Mutating a minibinder against a Streptomyces sigma factor domain protein

A tryptophan on a helix of the target, flanked by a phenylalanine, a leucine and several alanines, marks a largely hydrophobic binding site. The target is an RNA polymerase sigma factor 70 region 4 type 2 domain-containing protein from Streptomyces, and the binder is a 71-residue helical minibinder. All structures here are predicted, and effects on binding are judged from those models rather than measured.

Target sequence: MSRRRGGDARLFANWLGYHALCEANRSAYVQYAERRCIDRAEARRCVDTVLAALEDSWIAVLGSRCPADRIWTDLRAEAARRTPITGSRAGRLHAILRPAQADIVILHHDLGLPVERAAHLMGMPAPVASALLRSAARALGAQFDG

Starting binder: PTLEKVIEALELMKENALKKAKDNKEQAKSWLKTQFENVKNFIKKKFPSIDMDELDKAIKEILEKFDKEIA

Predicted starting complex, target first:
């Protein structure tokens, strides 16, 4: 059919994929943000801000190799800006661990998500997430054994 | 969106997965299944006029075709 119809189908597919991903993951994004922000209201504002900003540029997000990784990176950064001055467990983890290590610990250990689900949220393969979790455990063990 | 438009979008997602399968078949299949589950749940929630039984049939057929193409 026409060139216009083919372009419209691709744009719709990209829009559908982005919104379906966001809808599937929103609850987990809020739960993660709740561990980093002062309260639930701030956590919801954090997530809403990130998702609204990315919706405005969704073509660029879908053009990246891994849209979930882009969403997760922006979520981590926004949550960090909203982290209270007084320490929290999530804040202490981020002070000790690399960002991805801290995040996988929060998602898997603190929120109880299966490693595969945490990996999908963070935009990485499940084996990579498992390796991050093992390395985080070693880093935390080294901290205690000290 | 119509059912036809949704199915067309799923076919485009499958084509993207076929490109990913050149690097890693297992990862591409896992990615595609996740996308389809996300879309199915999203459509059920946001566009209830779309026939979910027909969408499920289309998803199954597209995944079977994907499996044959990466075999």
């Amino acid at each position: 059919m026409s060139r216009r119809r083919g372009g419209d189908a691709r744009l719709f597919a990209n829009w559908l994929g982005y919104h379906a991903l966001c809808e599937a993951n929103r609850s987990a994004y809020v739960q993660y943000a709740e561990r980093r922000c002062i309260d639930r209201a701030e956590a919801r504002r954090c997530v809403d801000t990130v998702l609204a900003a990315l919706e405005d540029s969704w073509i660029a997000v879908l053009g990246s190799r891994c849209p979930a990784d882009r969403i997760w990176t922006d979520l981590r950064a926004e949550a960090a800006r909203r982290t209270p001055i007084t320490g929290s467990r999530a804040g202490r983890l981020h002070a000790i661990l690399r960002p991805a290590q801290a995040d996988i610990v929060i998602l898997h250990h603190d929120l109880g998500l299966p490693v595969e689900r945490a990996a999908h949220l963070m935009g990485m393969p499940a084996p990579v997430a498992s390796a991050l979790l093992r390395s985080a455990a070693r880093a935390l063990g080294a901290q205690f054994d000290g | 969106p119509t059912l036809e438009k949704v199915i067309e979008a799923l076919e485009l997602m499958k084509e993207n997965a076929l490109k990913k399968a050149k690097d890693n078949k297992e990862q591409a299949k896992s990615w595609l299944k996740t996308q389809f589950e996300n879309v199915k749940n999203f459509i059920k929630k946001k566009f209830p006029s779309i026939d979910m039984d027909e969408l499920d049939k289309a998803i199954k057929e597209i995944l079977e075709k994907f499996d044959k193409e990466i075999a």

On the binder, P1 and the helix 1 residues K5, E8, A9 and L12 cover target A9, R10, F12 and A13. From helix 2, F42 lies against target W15, L16, H19, A20 and E23, with binder N38, V39, K45 and F47 around it. Mutations always refer to the binder, and each variant is made from and compared with the parent, the best design so far.

E4L/Q27L leaves predicted binding unchanged and is not kept. Helix 1 loses its salt bridge to target R5, while the new leucine on helix 2 sits more firmly against target P125 than the glutamine does. The effects may cancel, or both may be small.

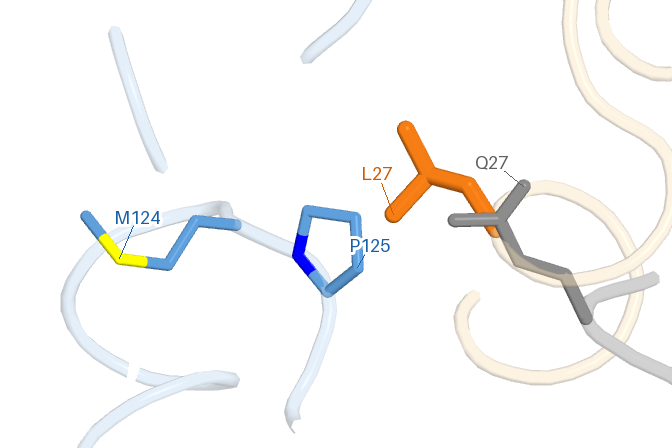
Q27L beside target M124 and P125, with the old side chain in gray, the new one in orange and target residues in blue. Here and below, any dashes link polar atoms that lie close in one sampled model; a bond that most other predictions lack is treated as absent in the text.

M13K/K20R/N38K/F47Y is expected to be a far weaker binder. It cannot be placed reliably on the target, so its contacts are unknown. In the parent, M13 is near target L16 and N38 rests on target A20 and A24, so the lysines may bring charge onto nonpolar surface.

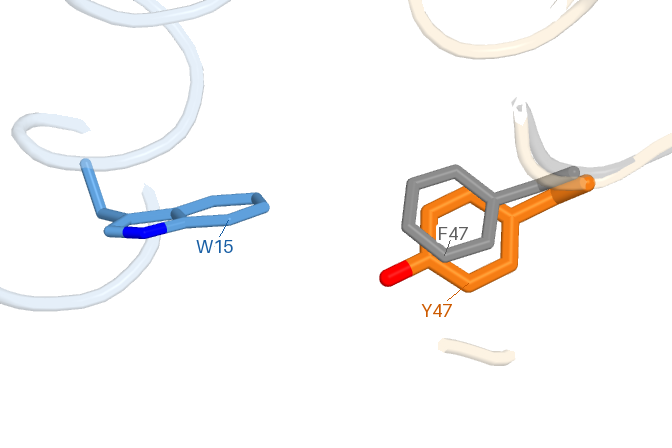
F47Y beside target W15, with the variant laid onto the parent's pose.

With N38H/F42E, predicted binding is greatly reduced, and again no dependable binding mode emerges. The likelier cause is F42E, which takes an aromatic ring away from target W15 and L16 and would put a negative charge near target E23.

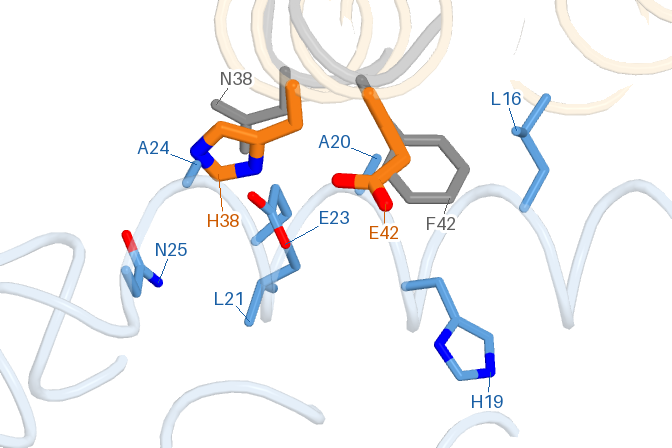
F42E and N38H, overlaid on the parent's pose, near target L16, H19, A20, E23 and A24.

K5M/Q35R underperforms badly in silico, and its position on the target is uncertain. Parent K5 leans on target F12, which methionine could in principle also do, and Q35 has no consistent partner. The old contacts do not explain the loss.

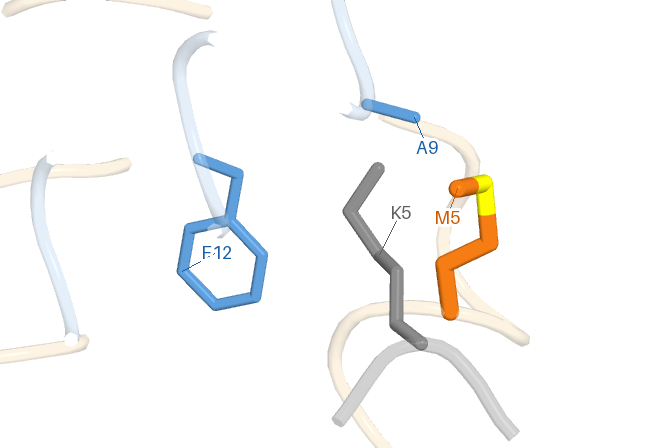
K5M next to target A9 and F12.

F42E/F47V is predicted to destabilize the complex severely, leaving no trustworthy model of it. Both binder rings that meet target W15 are removed. This second collapse with E42 suggests that the patch does not suit an acidic side chain.

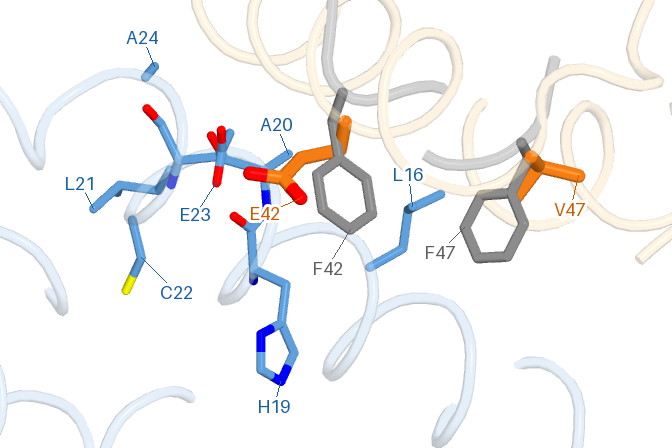
F42E and F47V, superimposed on the parent's pose, with target L16, H19, A20 and E23.

The modelled interface deteriorates with P1N/A9G/Q27H/N38Q. Binder positions 1 and 9 both let go of target F12, and G9 only grazes target A13. Q38 keeps the asparagine's partners and H27 stays marginal, so lost hydrophobic contact, perhaps with glycine loosening helix 1, is a plausible cause.

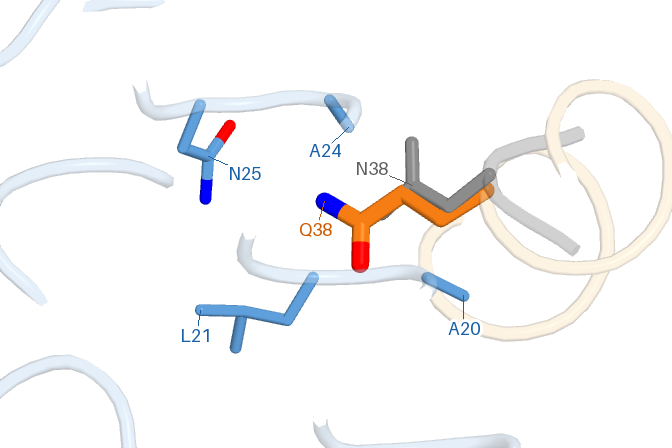
N38Q among target A20, L21, A24 and N25.

K5N/A9M is expected to bind much more weakly, and no reliable complex is predicted. Both original residues touch target F12. Disturbing that contact may be responsible, but the two mutations cannot be separated.

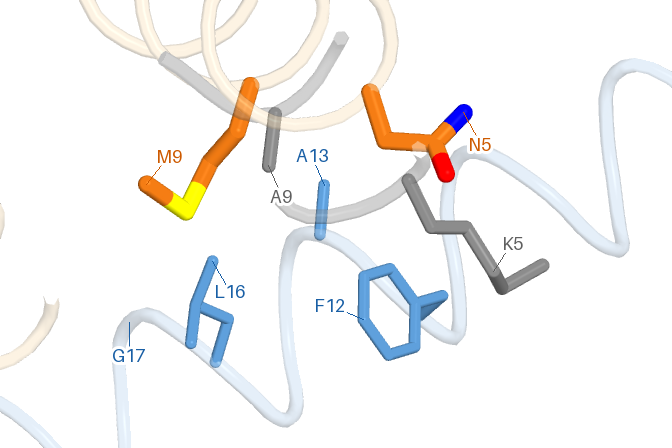
A9M and K5N facing target F12, A13, L16 and G17.

K5D/A9Y/M13I/D23Y outperforms the starting design in silico and becomes the parent. D5 stays on target F12 and adds a salt bridge to target R4. Y9 leaves F12, spreads over target A13, L16 and G17, and hydrogen bonds to target W58, so a large residue can fit here. Y23 lies against target R65, where the aspartate has no stable contact, and I13 does not engage the target. Binder L12, N16 and K20 also pick up target L62 as contacts with target A9 fade. The gain may come from this wider reach of helix 1, though no single mutation can be credited.

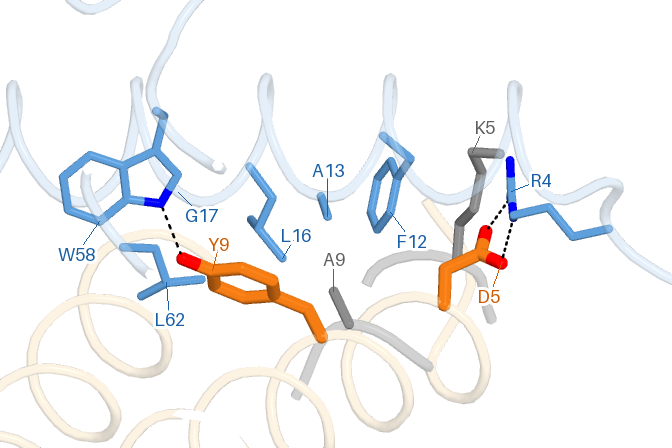
A9Y and K5D with target R4, F12, A13, L16, G17 and W58.

Predicted binding falls sharply with Y9H/F47Y. H9 keeps the tyrosine's packing partners but hydrogen bonds to the backbone of target A13 instead of to W58, while Y47 nearly loses target W15. Both rings are more polar than those they replace, which may suit this hydrophobic surface poorly.

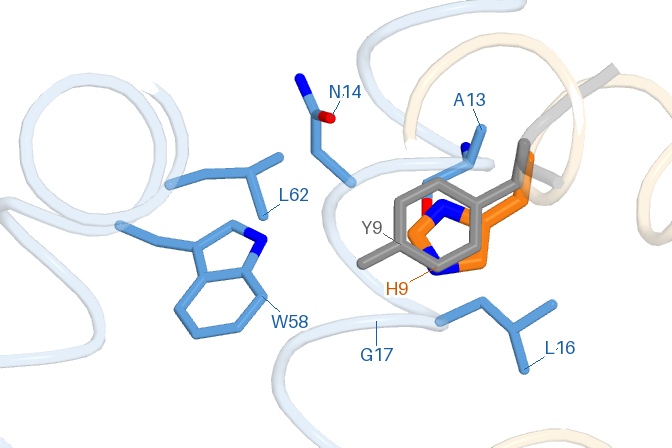
Y9H near target A13, L16, G17 and W58.

E8D/N16M/N38D/I43L performs like the parent in silico and is set aside. M16 extends from target L62 to I59 and G63, and L43 closes onto target L16. The hydrogen bonds from Y9 to target W58 and from K20 to target L62 disappear, possibly offsetting the added nonpolar contact.

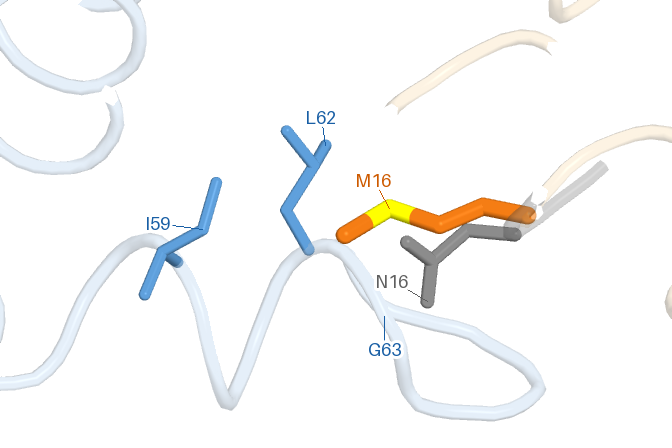
N16M beside target I59, L62 and G63.

After K20L/K45R, predicted binding is unchanged and the parent stays. R45 preserves the salt bridge to target E23. L20 cannot make the lysine's hydrogen bonds to the backbone of target L62 and S64, which suggests that they contribute little.

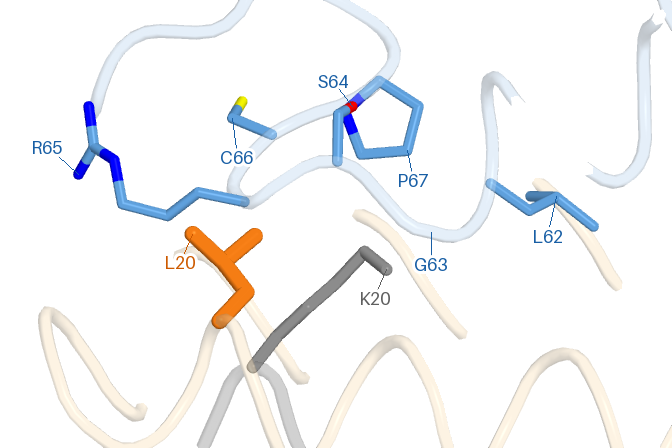
K20L alongside target residues L62 through P67.

Y9A/F42Y is predicted to stabilize the complex and is carried forward as the new parent. The restored A9 gives up the bond to target W58 and returns to target F12 and A13, while binder E8 and L12 regain target A9. Y42 keeps all the phenylalanine's partners, although binder F47 loses target W15. Its hydroxyl may suit the polar rim formed by target H19 and E23, but no new hydrogen bond appears, and the reseating of helix 1 could matter as much.

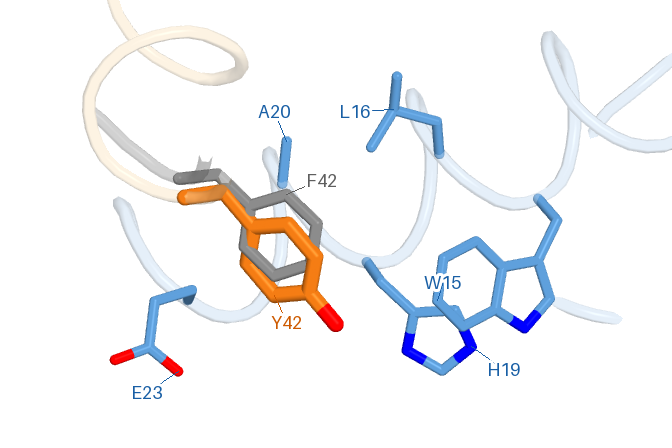
F42Y among target W15, L16, H19, A20 and E23.

D5N/V6R/E15A/N38S is expected to be a much weaker binder, with no well-defined placement. Parent V6 lies at the edge of target F12 and L16, where arginine could be hard to accommodate. The changes at D5, on target F12, and N38, on target A20 and A24, may also contribute.

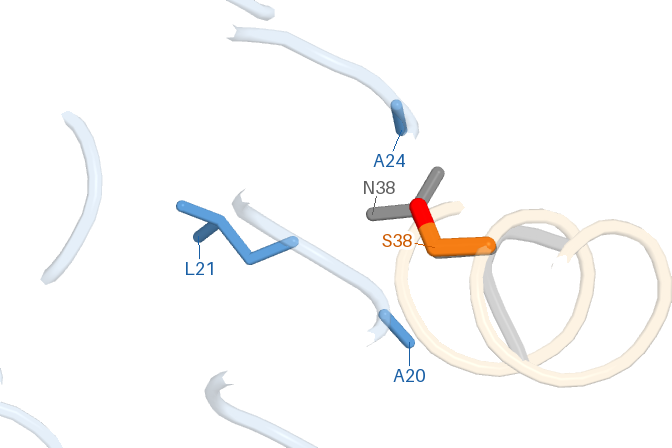
N38S, laid onto the parent's pose, near target A20, L21 and A24.

K20L/Y23D makes no appreciable difference to predicted binding and is not adopted. L20 still touches target P67 but loses the backbone hydrogen bonds, and D23 only brushes target R65. Contacts with this target loop therefore seem secondary.

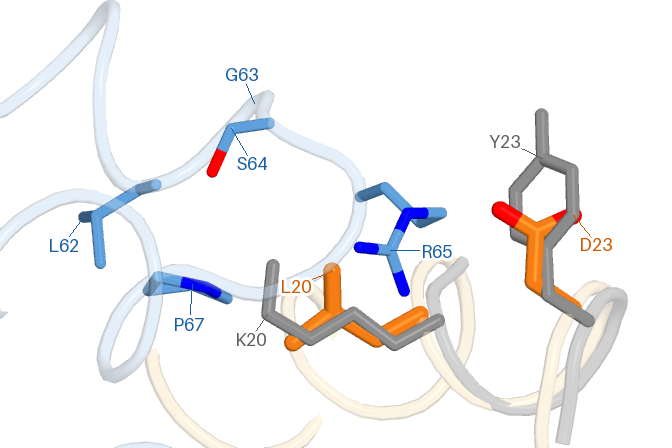
K20L and Y23D next to target L62, S64, R65 and P67.

With N38G/I43L the modelled interface holds level, and the parent is retained. Glycine largely withdraws from target A20 and A24, and L43 settles on target L16 as Y42 loses target L16 and A20. The asparagine side chain appears dispensable, at least alongside L43.

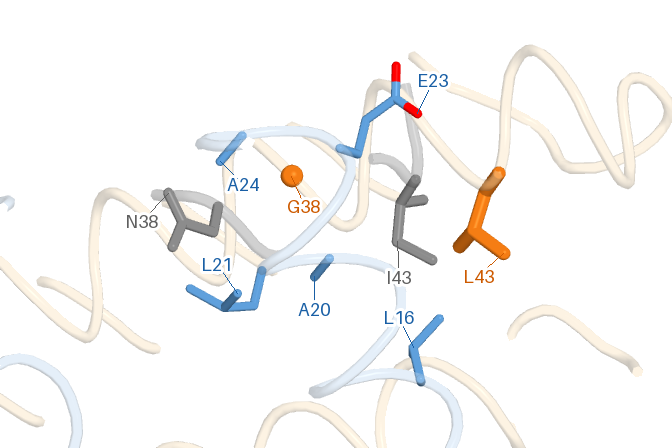
N38G and I43L with target L16, A20, E23 and A24.

A9T/K20S/N38F/Y42W underperforms the parent in silico. W42 keeps the tyrosine's partners and F38 additionally reaches target L21 and N25. However, T9 trades target F12 for L16, binder L12 leaves target A9 and R10, and V39 leaves target L16. The larger side chains may be pushing the binder out of its earlier fit.

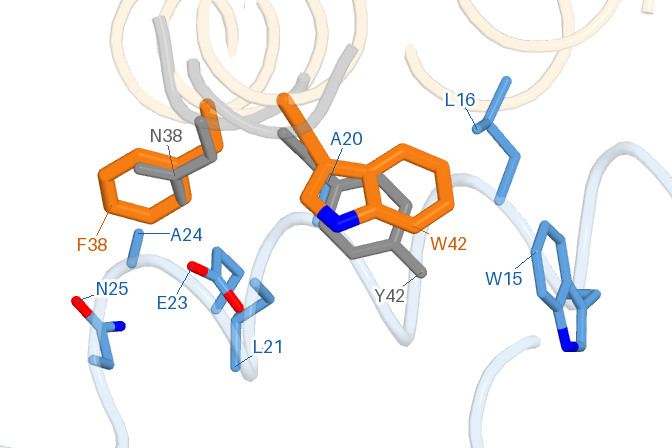
Y42W and N38F against target W15, L16, A20, L21, A24 and N25.

E15Q/T34S is predicted to be neutral and is not kept. Position 15 remains off the target. S34 gains a hydrogen bond to target H120 while Q27 loses target P125, apparently an even exchange at the edge of the site.

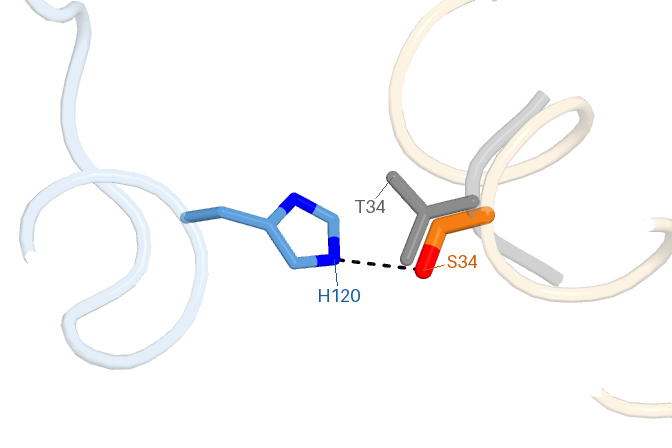
T34S beside target H120.

For L12M/E15P/Y23F/Y42M, predicted binding is greatly reduced. The mutated positions keep their partners, and binder K46 even gains a salt bridge to target E23, so the contacts do not account for the drop. Proline may distort helix 1, and flexible methionine may be a poor substitute for a flat ring.

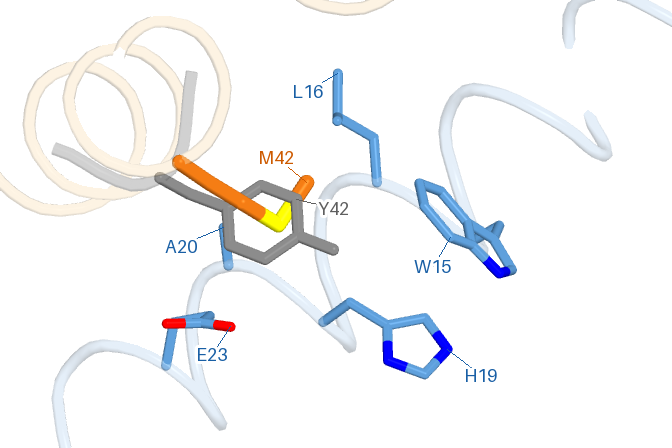
Y42M surrounded by target W15, L16, H19, A20 and E23.

The modelled interface deteriorates severely with E8I/N16Y/W31E/Y42I. The shorter I42 misses target L16, I8 only skims target A9, and E31 loses the tryptophan's contact with target P67. Binder K20 also detaches from that loop. Y16 adds a hydrogen bond to target R10 and covers target I59, L62 and G63, but this apparently cannot make up for the losses.

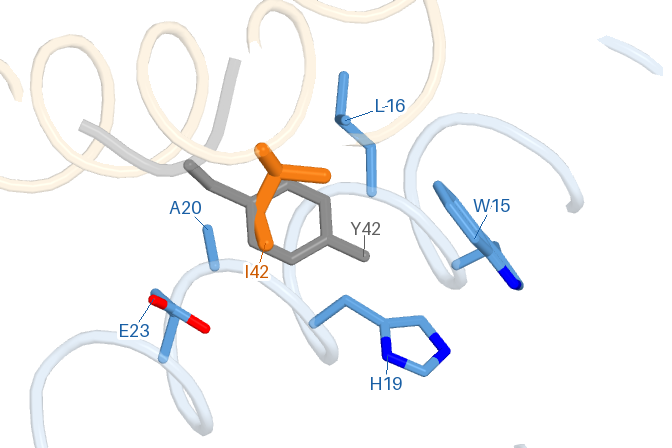
Y42I with target W15, L16, H19, A20 and E23.

The best design overall is the Y9A/F42Y variant, which differs from the start by K5D/M13I/D23Y/F42Y. Its interface is modelled with confidence, and it is expected to be a far stronger binder than the starting design.

Final binder: PTLEDVIEALELIKENALKKAKYNKEQAKSWLKTQFENVKNYIKKKFPSIDMDELDKAIKEILEKFDKEIA

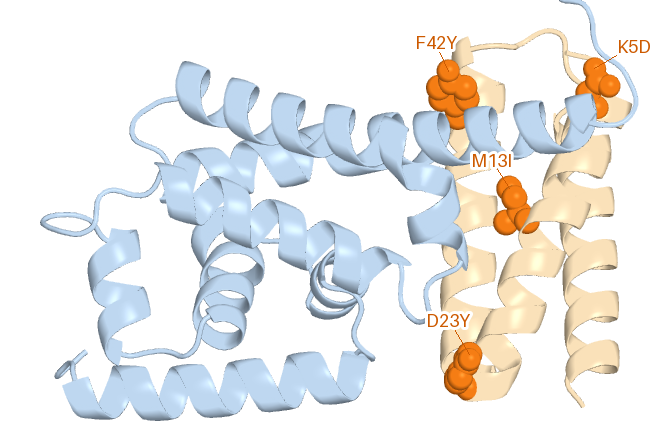
The whole final complex, with the target in pale blue, the binder in pale orange and side chains that differ from the start as orange spheres.

The predictions favor a binder that covers the target's hydrophobic helix from A9 to A24. Binder position 42 is central, with tyrosine or phenylalanine against target W15, L16, H19 and A20, supported by nonpolar V39 and a positive residue at 45 facing target E23. On helix 1, they favor aspartate at 5 and alanine at 9 on target F12, and leucine at 12 over target A9, R10 and A13. Tyrosine also fits at 9, with different contacts. Binder positions 20, 23, 27 and 34 look more forgiving, and extra contacts at the periphery bring little predicted gain.

Because every variant carries several mutations, the warnings are inferences. The predictions disfavor glutamate, aliphatic residues and, less strongly, tryptophan at binder position 42. They also argue against replacing F47, putting asparagine at 5, adding positive charge at 6, 13 or 38 near the nonpolar patch, and placing proline within helix 1.